Researcher: The target is the dinitrogenase iron-molybdenum cofactor biosynthesis domain-containing protein from Anaerotignum.

Target sequence: MRLALLGGFLVRVAIPTRDGRIESVFSRAEEFTIYDVEIELVKSKVTAPLGGRELGSFLMEEAINVVICGKIRSGTRNIMRVKRVELLYGVTGNADDIMIRYLSGERLGNVDENAFWSNDGEGLE

Starting minibinder: SEEERLERIAEMQDRIAEEEFAAFMERAREIVEKSDVSPELKKQVMARAGQMGKLAALAAAREFEGKDDPEGMRRALQEAAEYILREVRELLQ

Predicted complex (target, then binder):
Amino acid sequence: MRLALLGGFLVRVAIPTRDGRIESVFSRAEEFTIYDVEIELVKSKVTAPLGGRELGSFLMEEAINVVICGKIRSGTRNIMRVKRVELLYGVTGNADDIMIRYLSGERLGNVDENAFWSNDGEGLE
Amino acid sequence: SEEERLERIAEMQDRIAEEEFAAFMERAREIVEKSDVSPELKKQVMARAGQMGKLAALAAAREFEGKDDPEGMRRALQEAAEYILREVRELLQ
Repeated sequence: MRLALLGGFLVRVAIPTRDGRIESVFSRAEEFTIYDVEIELVKSKVTAPLGGRELGSFLMEEAINVVICGKIRSGTRNIMRVKRVELLYGVTGNADDIMIRYLSGERLGNVDENAFWSNDGEGLE
Repeated sequence: SEEERLERIAEMQDRIAEEEFAAFMERAREIVEKSDVSPELKKQVMARAGQMGKLAALAAAREFEGKDDPEGMRRALQEAAEYILREVRELLQ
């Protein structure tokens, strides 16, 4: 049964990827795989280049609600917060497998949101 | 100001989403705790219910962005909760 009364109950999840695997360092990402998700399943999937856009513009133009990624600097995490984009970081693996785990309710990423990734210095992003 | 109006709407919507999610999770917990399934399945069902509830909240936030319609948003979240709780009961059978 679908939740048609919400109208646009789709959530858009973006994972920075290379060859279907998460790009381990967020700033190295040249493209994102974007999943359109209903509450219980992925409806569609597309890979889109960042294309020289600033992150904030990309998030708004692609209507991203959630980003799942690997290592990411605290300054970049702040952009997610300001844009009201949910962020799960410190995640590794195949993007499609990550989405299966995400939908199952598995806790992805760091247990502590203040994990050491927040103090990774400029050289890492 | 329009900025102040939009901020008040967003704050009201955040409160509604938090209230409805908490109420939903309490209901889901009660159903799961009373079930006669393994502790592992209970944990899995609770994790999945929580994720579905979170996705519903994100979808509602997107649908109602900038709209001063608190009753509509609460109704939509309650409808989502009823749908998810039905799924929870089915997973426990």

Modeller: The structures and binding effects here are a prediction model's presumably reasonable guesses, and none is measured.

Researcher: What does Phe21→Tyr + Glu63→Gln in the binder do?

Modeller: It is predicted to improve binding, and the variant becomes the running best. Position 21, on the binder's first helix, has no lasting contact with either ring. On the second helix, Glu63 rests against target Leu6, a contact that glutamine gives up. The contacts don't explain the gain.

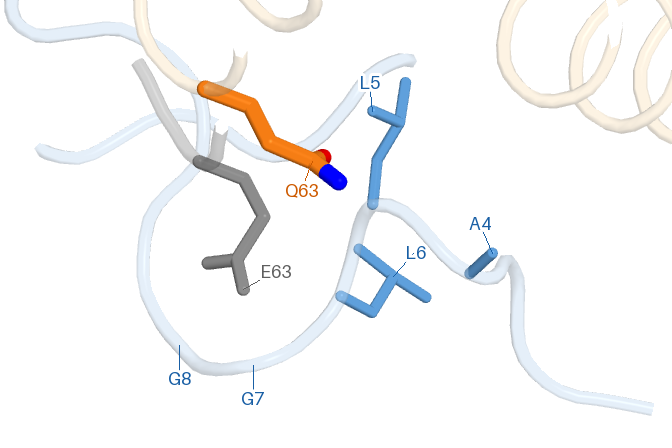
Glu63→Gln, with the old side chain gray, the new one orange and target residues Ala4 to Gly8 blue. Throughout, dashed lines are the polar contacts of just the one model drawn; some don't hold up in repeat predictions, and the text doesn't count them.

Researcher: With those two kept, what about Arg62→Lys on the second helix?

Modeller: Predicted affinity is about the same, so arginine stays. Arg62 lies near another positive charge, target Arg12, whereas lysine leans on target Ala63. Both side chains are long and positive, which may be why the swap matters little.

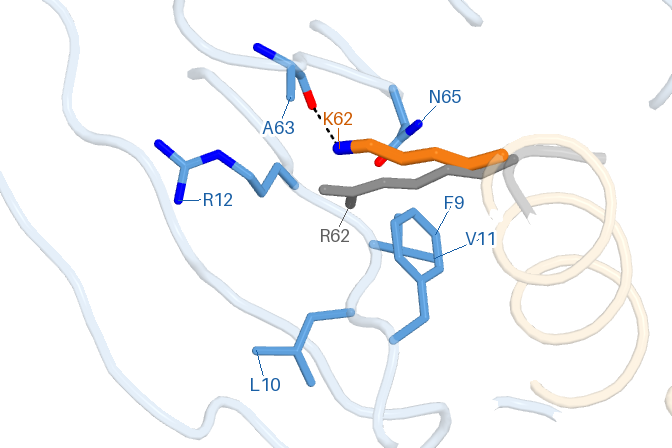
Arg62→Lys, with target Arg12, Ala63 and Asn65.

Researcher: And Ala59→Met + Ala60→Leu, on the same helix?

Modeller: That pair is predicted to impair binding and is dropped. Ala59 sits against target Leu10, while methionine reaches target Leu6 and Asn65, and the new Leu60 just grazes target Leu5. The binder shifts, gaining some contacts, but its Gln51 leaves target Leu103 and Gly105 and its Met52 leaves target Glu40. The added bulk may not fit the earlier arrangement.

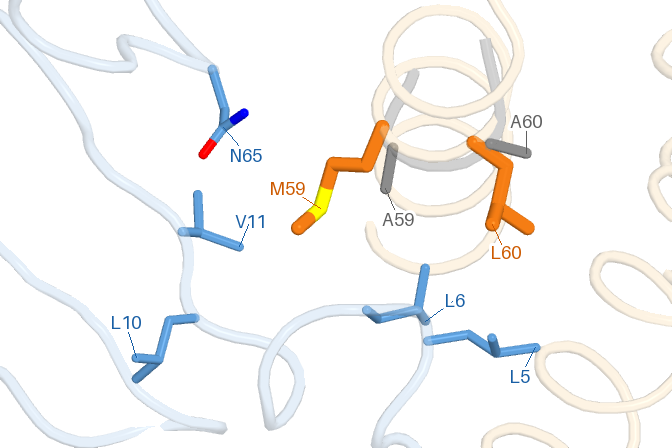
Ala59→Met + Ala60→Leu near target Leu5, Leu6, Leu10 and Asn65, with the old binder laid onto the new pose.

Researcher: How does the neighbouring Leu58→Ser fare?

Modeller: Predicted affinity is much lower, so leucine stays. Leu58 makes a hydrophobic contact with target Val11, and with serine the binder has no reliable placement. A short polar side chain probably cannot cover that nonpolar surface.

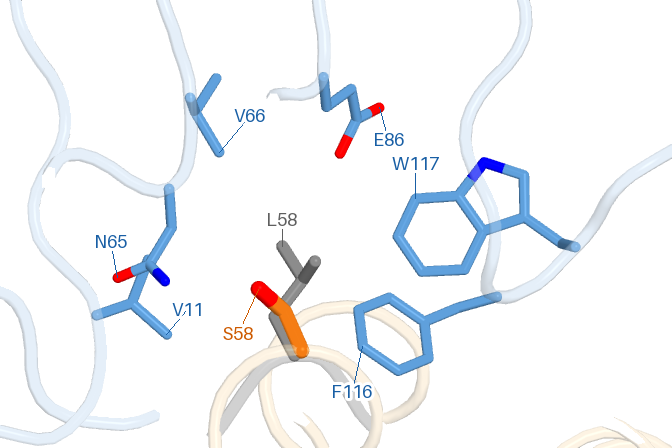
Leu58→Ser laid onto the earlier pose, with target Val11, Val66 and Glu86.

Researcher: What happens with Arg62→Tyr + Glu79→Trp?

Modeller: Binding is predicted to suffer greatly, and neither is kept. In the running best, Arg62 is near target Arg12, and Glu79, on the third helix, has no steady partner. With both aromatic rings the complex becomes uncertain, so I can't say which is responsible.

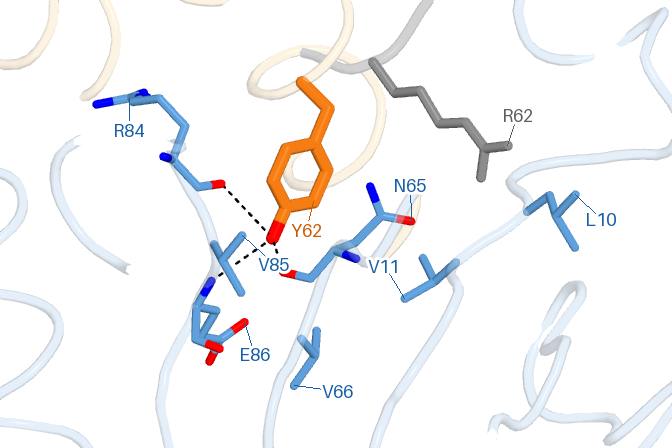
Arg62→Tyr, with target Leu10, Val11, Asn65 and Glu86.

Researcher: What about Ala47→Leu + Ala61→Arg, both on the second helix?

Modeller: Predicted affinity is higher, making this the running best. Position 47 touches target Gly105 before and after. Ala61 meets only target Phe116; arginine keeps that contact, forms a salt bridge with target Glu86, and lies along target Arg84, hydrogen bonding to its backbone. Those bonds plausibly outweigh the repulsion between the arginines, though Leu47 may contribute too.

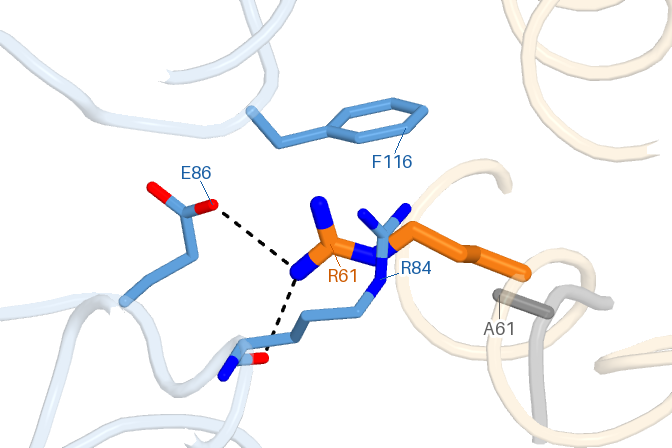
Ala61→Arg, with target Arg84, Glu86 and Phe116.

Researcher: From there, Ala17→Val + Leu47→Ser?

Modeller: This variant is predicted to impair binding and is set aside. On the first helix, position 17 trades a faint touch on target Trp117 for contact with target Phe116. Serine still meets target Gly105, and binder Tyr83 picks up target Met1. These contacts offer no clear reason for the decline.

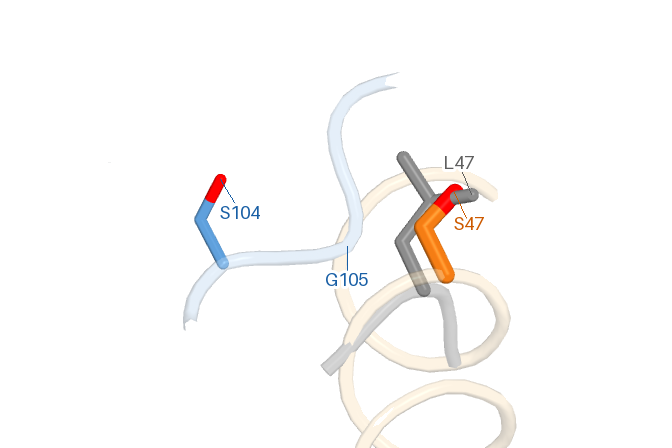
Leu47→Ser, with target Ser104 and Gly105.

Researcher: What comes of Arg48→Glu + Glu65→Asp?

Modeller: Predicted affinity falls sharply, so both are discarded. Arg48, on the second helix, hydrogen bonds to the backbone of target Glu40, and its own backbone bonds to that of target Ser104. Binder Glu65 is in a loop with no stable contact. The variant can't be placed with confidence. A negative charge at 48 might repel target Glu40, but that mutation isn't tested alone.

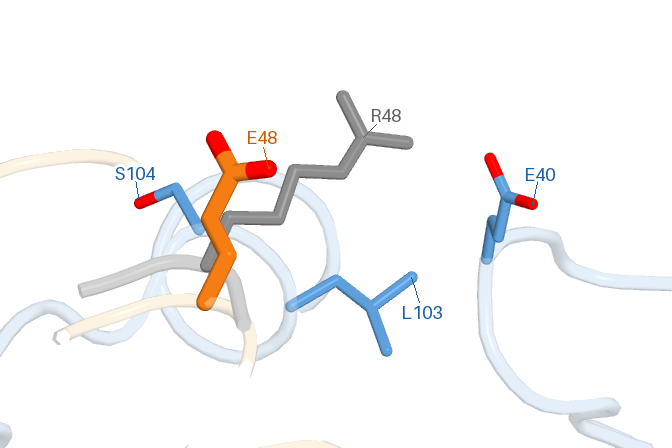
Arg48→Glu, with target Glu40, Leu103 and Ser104.

Researcher: And Gln44→Ala + Arg61→Ala?

Modeller: They are predicted to impair binding severely, and the running best stands. Gln44 only brushes target Ser104, while Arg61 engages target Arg84, Glu86 and Phe116. Neither alanine holds a contact. Losing the arginine's reach and charge is the likelier cause, although the two mutations come together.

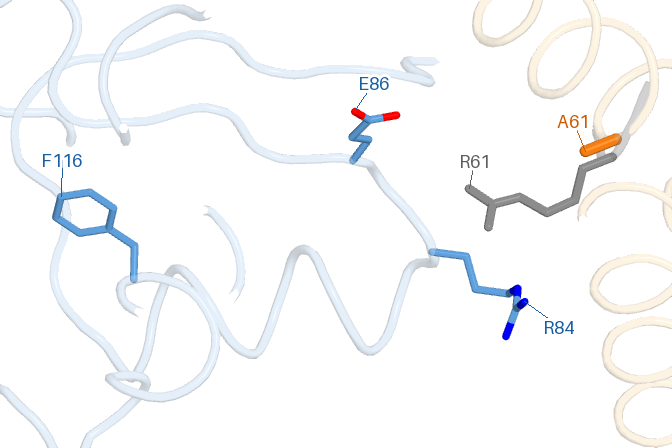
Arg61→Ala, with target Arg84, Glu86 and Phe116.

Researcher: What does Ala59→Ile do by itself?

Modeller: It gives a much lower predicted affinity, so alanine stays. Ala59 now rests on target Phe9. Isoleucine also reaches target Leu3 and Asn65, but the binder moves: its Gln51 stops packing against target Tyr102 and Leu103, and its Arg48 loses the backbone bond to target Ser104. New contacts elsewhere apparently don't compensate. A small residue here seems to let the helix sit close.

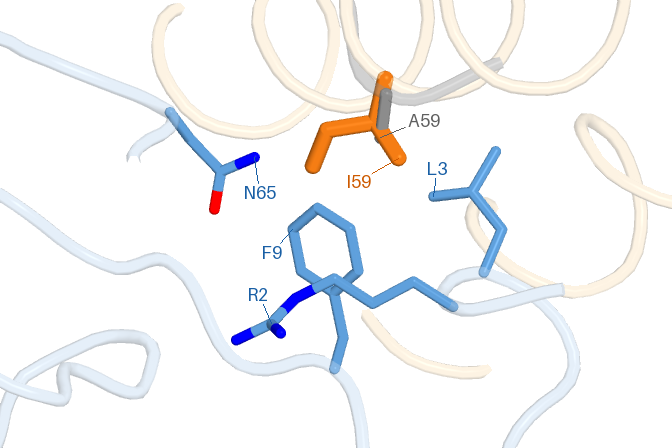
Ala59→Ile near target Leu3, Phe9 and Asn65, with the old binder laid onto the new pose.

Researcher: How about Met52→Arg, also on the second helix?

Modeller: That is predicted to impair binding greatly and isn't kept. Methionine lies against target Ile39 and Glu40. Arginine touches both, plus target Leu103, and hydrogen bonds to their backbones. However, binder Leu55 loses target Ile39, and binder Arg48 loses its backbone bond to target Ser104. Fitting a charged group here appears to cost the neighbours more than the new bonds return.

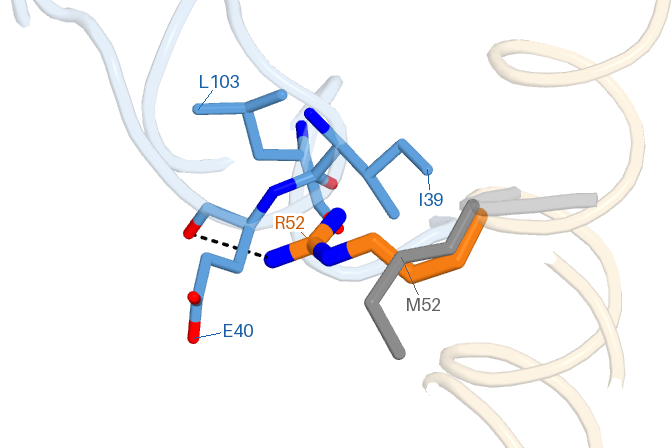
Met52→Arg, with target Ile39, Glu40 and Leu103.

Researcher: And Glu87→Ile, on the third helix?

Modeller: Predicted affinity is much higher, and this becomes the running best. Glu87 has no steady contact, whereas isoleucine settles against target Glu40. The mutation probably helps both by removing a negative charge near that glutamate and by offering a nonpolar surface to the carbon part of its side chain.

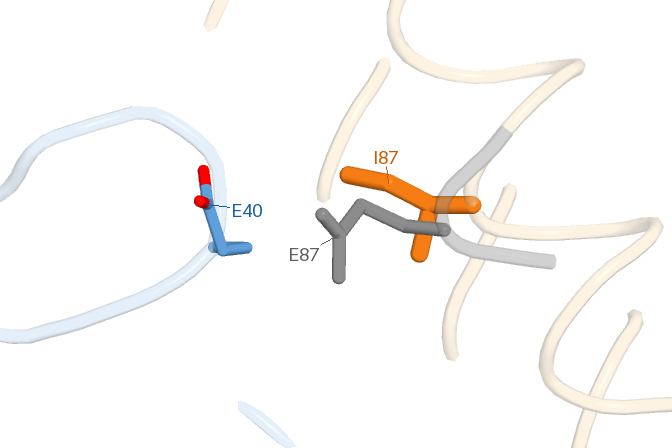
Glu87→Ile, with target Glu40.

Researcher: With Ile87 in place, what about Ala57→Leu on the second helix?

Modeller: Predicted binding is essentially unchanged, so alanine remains. Ala57 touches target Trp117, and leucine makes no lasting contact despite its size. That particular contact may contribute little.

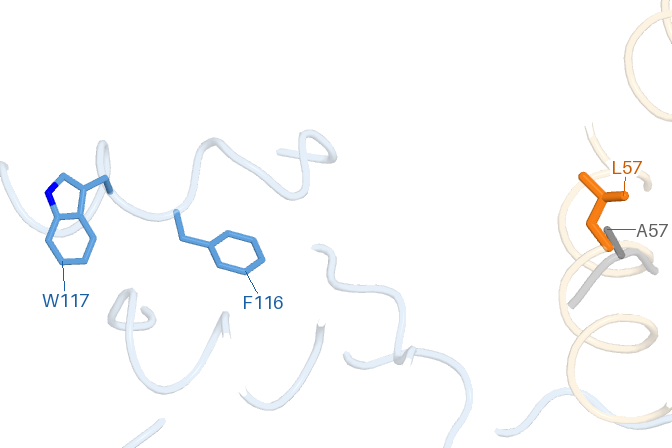
Ala57→Leu, with target Phe116 and Trp117.

Researcher: What is the effect of Tyr21→Leu + Tyr83→Lys?

Modeller: Predicted affinity is lower, and both tyrosines stay. By now Tyr21 rests against target Trp117, which leucine fails to do. Tyr83, on the third helix, packs against target Glu40 and hydrogen bonds to it. Lysine, despite its complementary charge, merely grazes target Phe9. Binder Arg61 also loses its bond to the target Arg84 backbone. Either ring, or both, could matter.

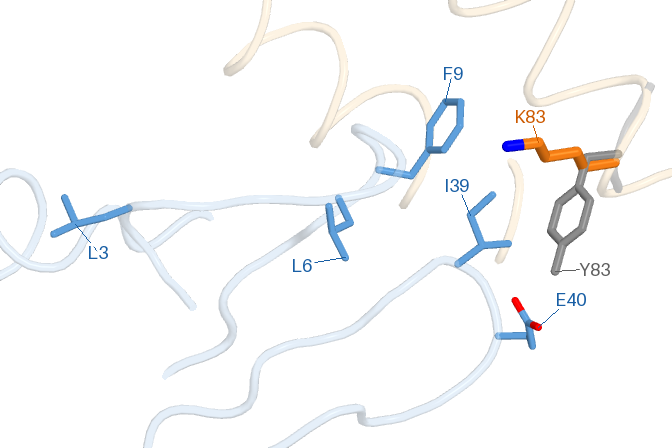
Tyr83→Lys, with target Phe9, Ile39 and Glu40.

Researcher: And Tyr21→Trp + Ala76→Tyr?

Modeller: They leave predicted affinity about level and aren't adopted. Tryptophan preserves the aromatic contact with target Trp117. On the third helix, Tyr76 keeps alanine's contact with target Phe9 and adds packing and a backbone hydrogen bond at target Gly8. There seems to be room for these larger rings, without a net benefit.

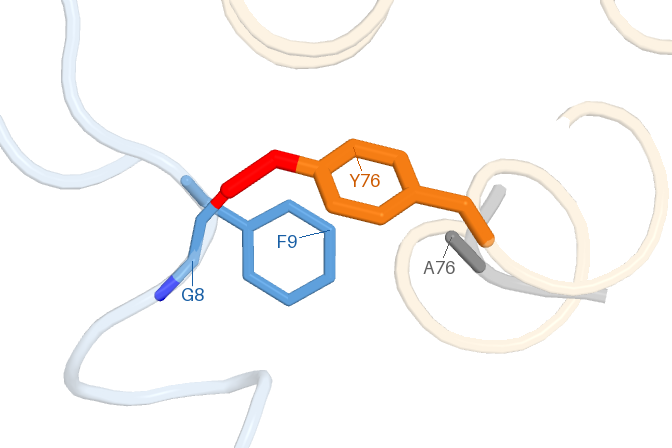
Ala76→Tyr, with target Gly8 and Phe9.

Researcher: How does Leu58→Arg + Ala76→Val compare?

Modeller: It is predicted to impair binding heavily and is dropped. Leu58 sits against target Val11 and Glu86, and Ala76 against target Phe9, but the variant has no dependable pose. Since position 76 accepts tyrosine in the previous pair and serine alone at 58 is damaging, I suspect the charge placed on a hydrophobic patch.

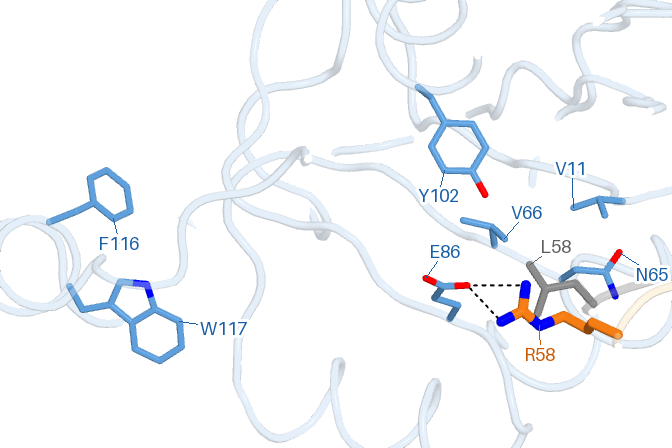
Leu58→Arg, with target Val11, Val66 and Glu86.

Researcher: What about Glu18→Val + Gln51→Leu?

Modeller: Predicted affinity drops, so neither carries forward. Valine gives first-helix position 18 new contacts with target Trp117 and Leu124. On the second helix, Leu51 still packs against target Tyr102, Leu103 and Gly105, but cannot make glutamine's hydrogen bond to the Tyr102 backbone. Binder Arg61 also loses its salt bridge to target Glu86. The lost polar links may outweigh the extra packing.

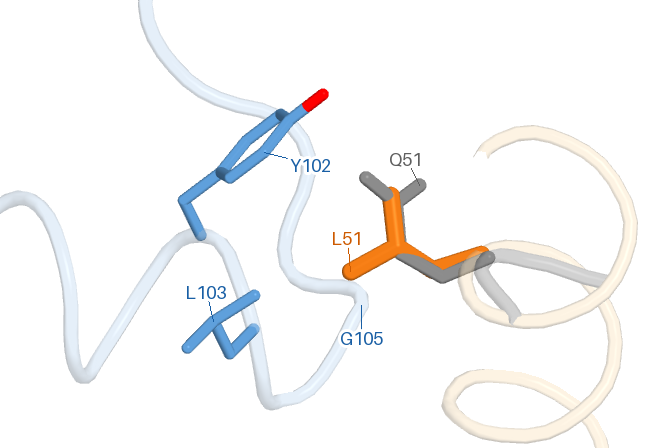
Gln51→Leu, with target Tyr102, Leu103 and Gly105.

Researcher: And Leu55→Phe + Arg62→Val, on the second helix?

Modeller: Predicted affinity is far lower, and the running best holds. Leu55 fits among target Val11, Ile39 and Tyr102; phenylalanine also reaches target Val13, Val37 and Leu103. Arg62 at this stage packs against target Ala63 and bonds to its backbone, while valine scarcely reaches target Asn65. Binder Gln51 and Arg61 lose their hydrogen bonds to the target backbone, and binder Ile87 leaves target Glu40. The ring may wedge the surfaces apart, though losing Arg62 could also matter.

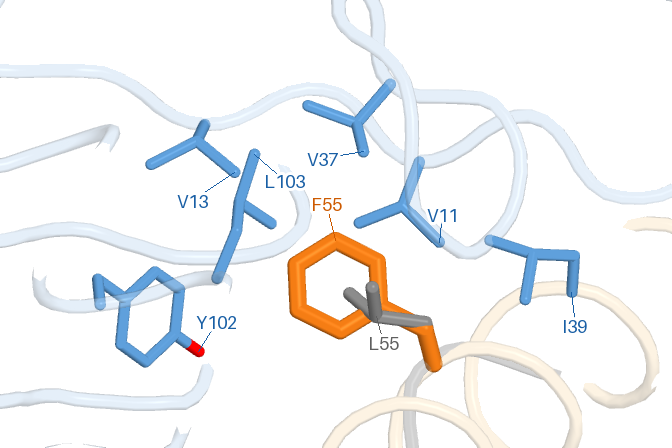
Leu55→Phe, with target Val11, Val13, Val37, Ile39, Tyr102 and Leu103.

Researcher: What does Asp14→Asn + Ala59→Asp do?

Modeller: It is predicted to impair binding strongly and isn't kept. Asp14, on the first helix, forms a salt bridge with target Arg84, and Ala59 lies against target Phe9. No trustworthy pose emerges for the variant. Asparagine removes the bridge's negative charge and aspartate puts one beside a nonpolar ring, so either could be responsible.

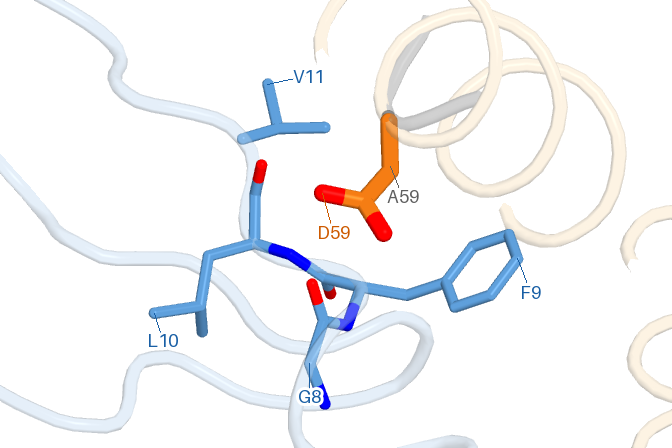
Ala59→Asp laid onto the earlier pose, with target Gly8, Phe9, Leu10 and Val11.

Researcher: Which design is best overall?

Modeller: The one carrying Phe21→Tyr + Ala47→Leu + Ala61→Arg + Glu63→Gln + Glu87→Ile. Its predicted affinity is much higher than the starting design's, and its interface is modelled with confidence.

Final sequence: SEEERLERIAEMQDRIAEEEYAAFMERAREIVEKSDVSPELKKQVMLRAGQMGKLAALAARRQFEGKDDPEGMRRALQEAAEYILRIVRELLQ

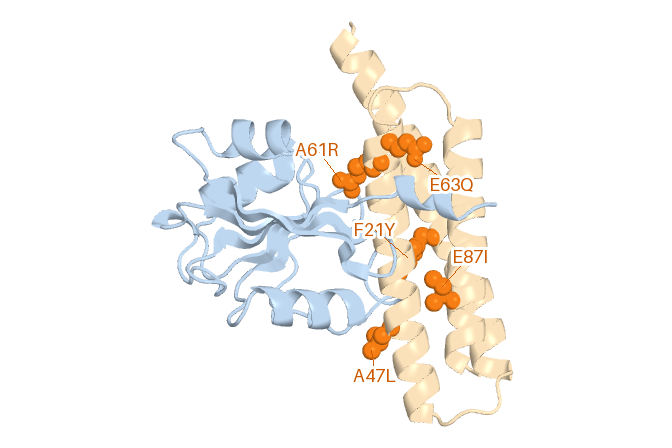
The final complex, with the target pale blue, the binder pale orange and side chains that differ from the start as orange spheres.

Researcher: So what does this target want from a binder?

Modeller: The predictions favor a second helix with a snug nonpolar face: Met52 against target Ile39 and Glu40, Leu55 among target Val11, Ile39 and Tyr102, Leu58 on target Val11, and a small Ala59 against target Phe9.

Around that face, they favor polar side chains that reach the target's backbone, with binder Arg48 bonding to target Glu40, Gln51 to target Tyr102, and Arg61 to target Arg84. Salt bridges join binder Arg61 to target Glu86 and binder Asp14 to target Arg84. An aromatic residue at binder position 21 suits target Trp117, and binder Tyr83 suits target Glu40. These preferences rest on paired mutations, so they are less certain than the one for isoleucine over glutamate at binder position 87, beside target Glu40.

The predictions disfavor bulk at binder position 59, polar side chains at 58 and arginine at 52, and probably also negative charge at 48 or 59 and a larger ring at 55. They favor keeping the existing fit over adding contacts that dislodge the neighbours.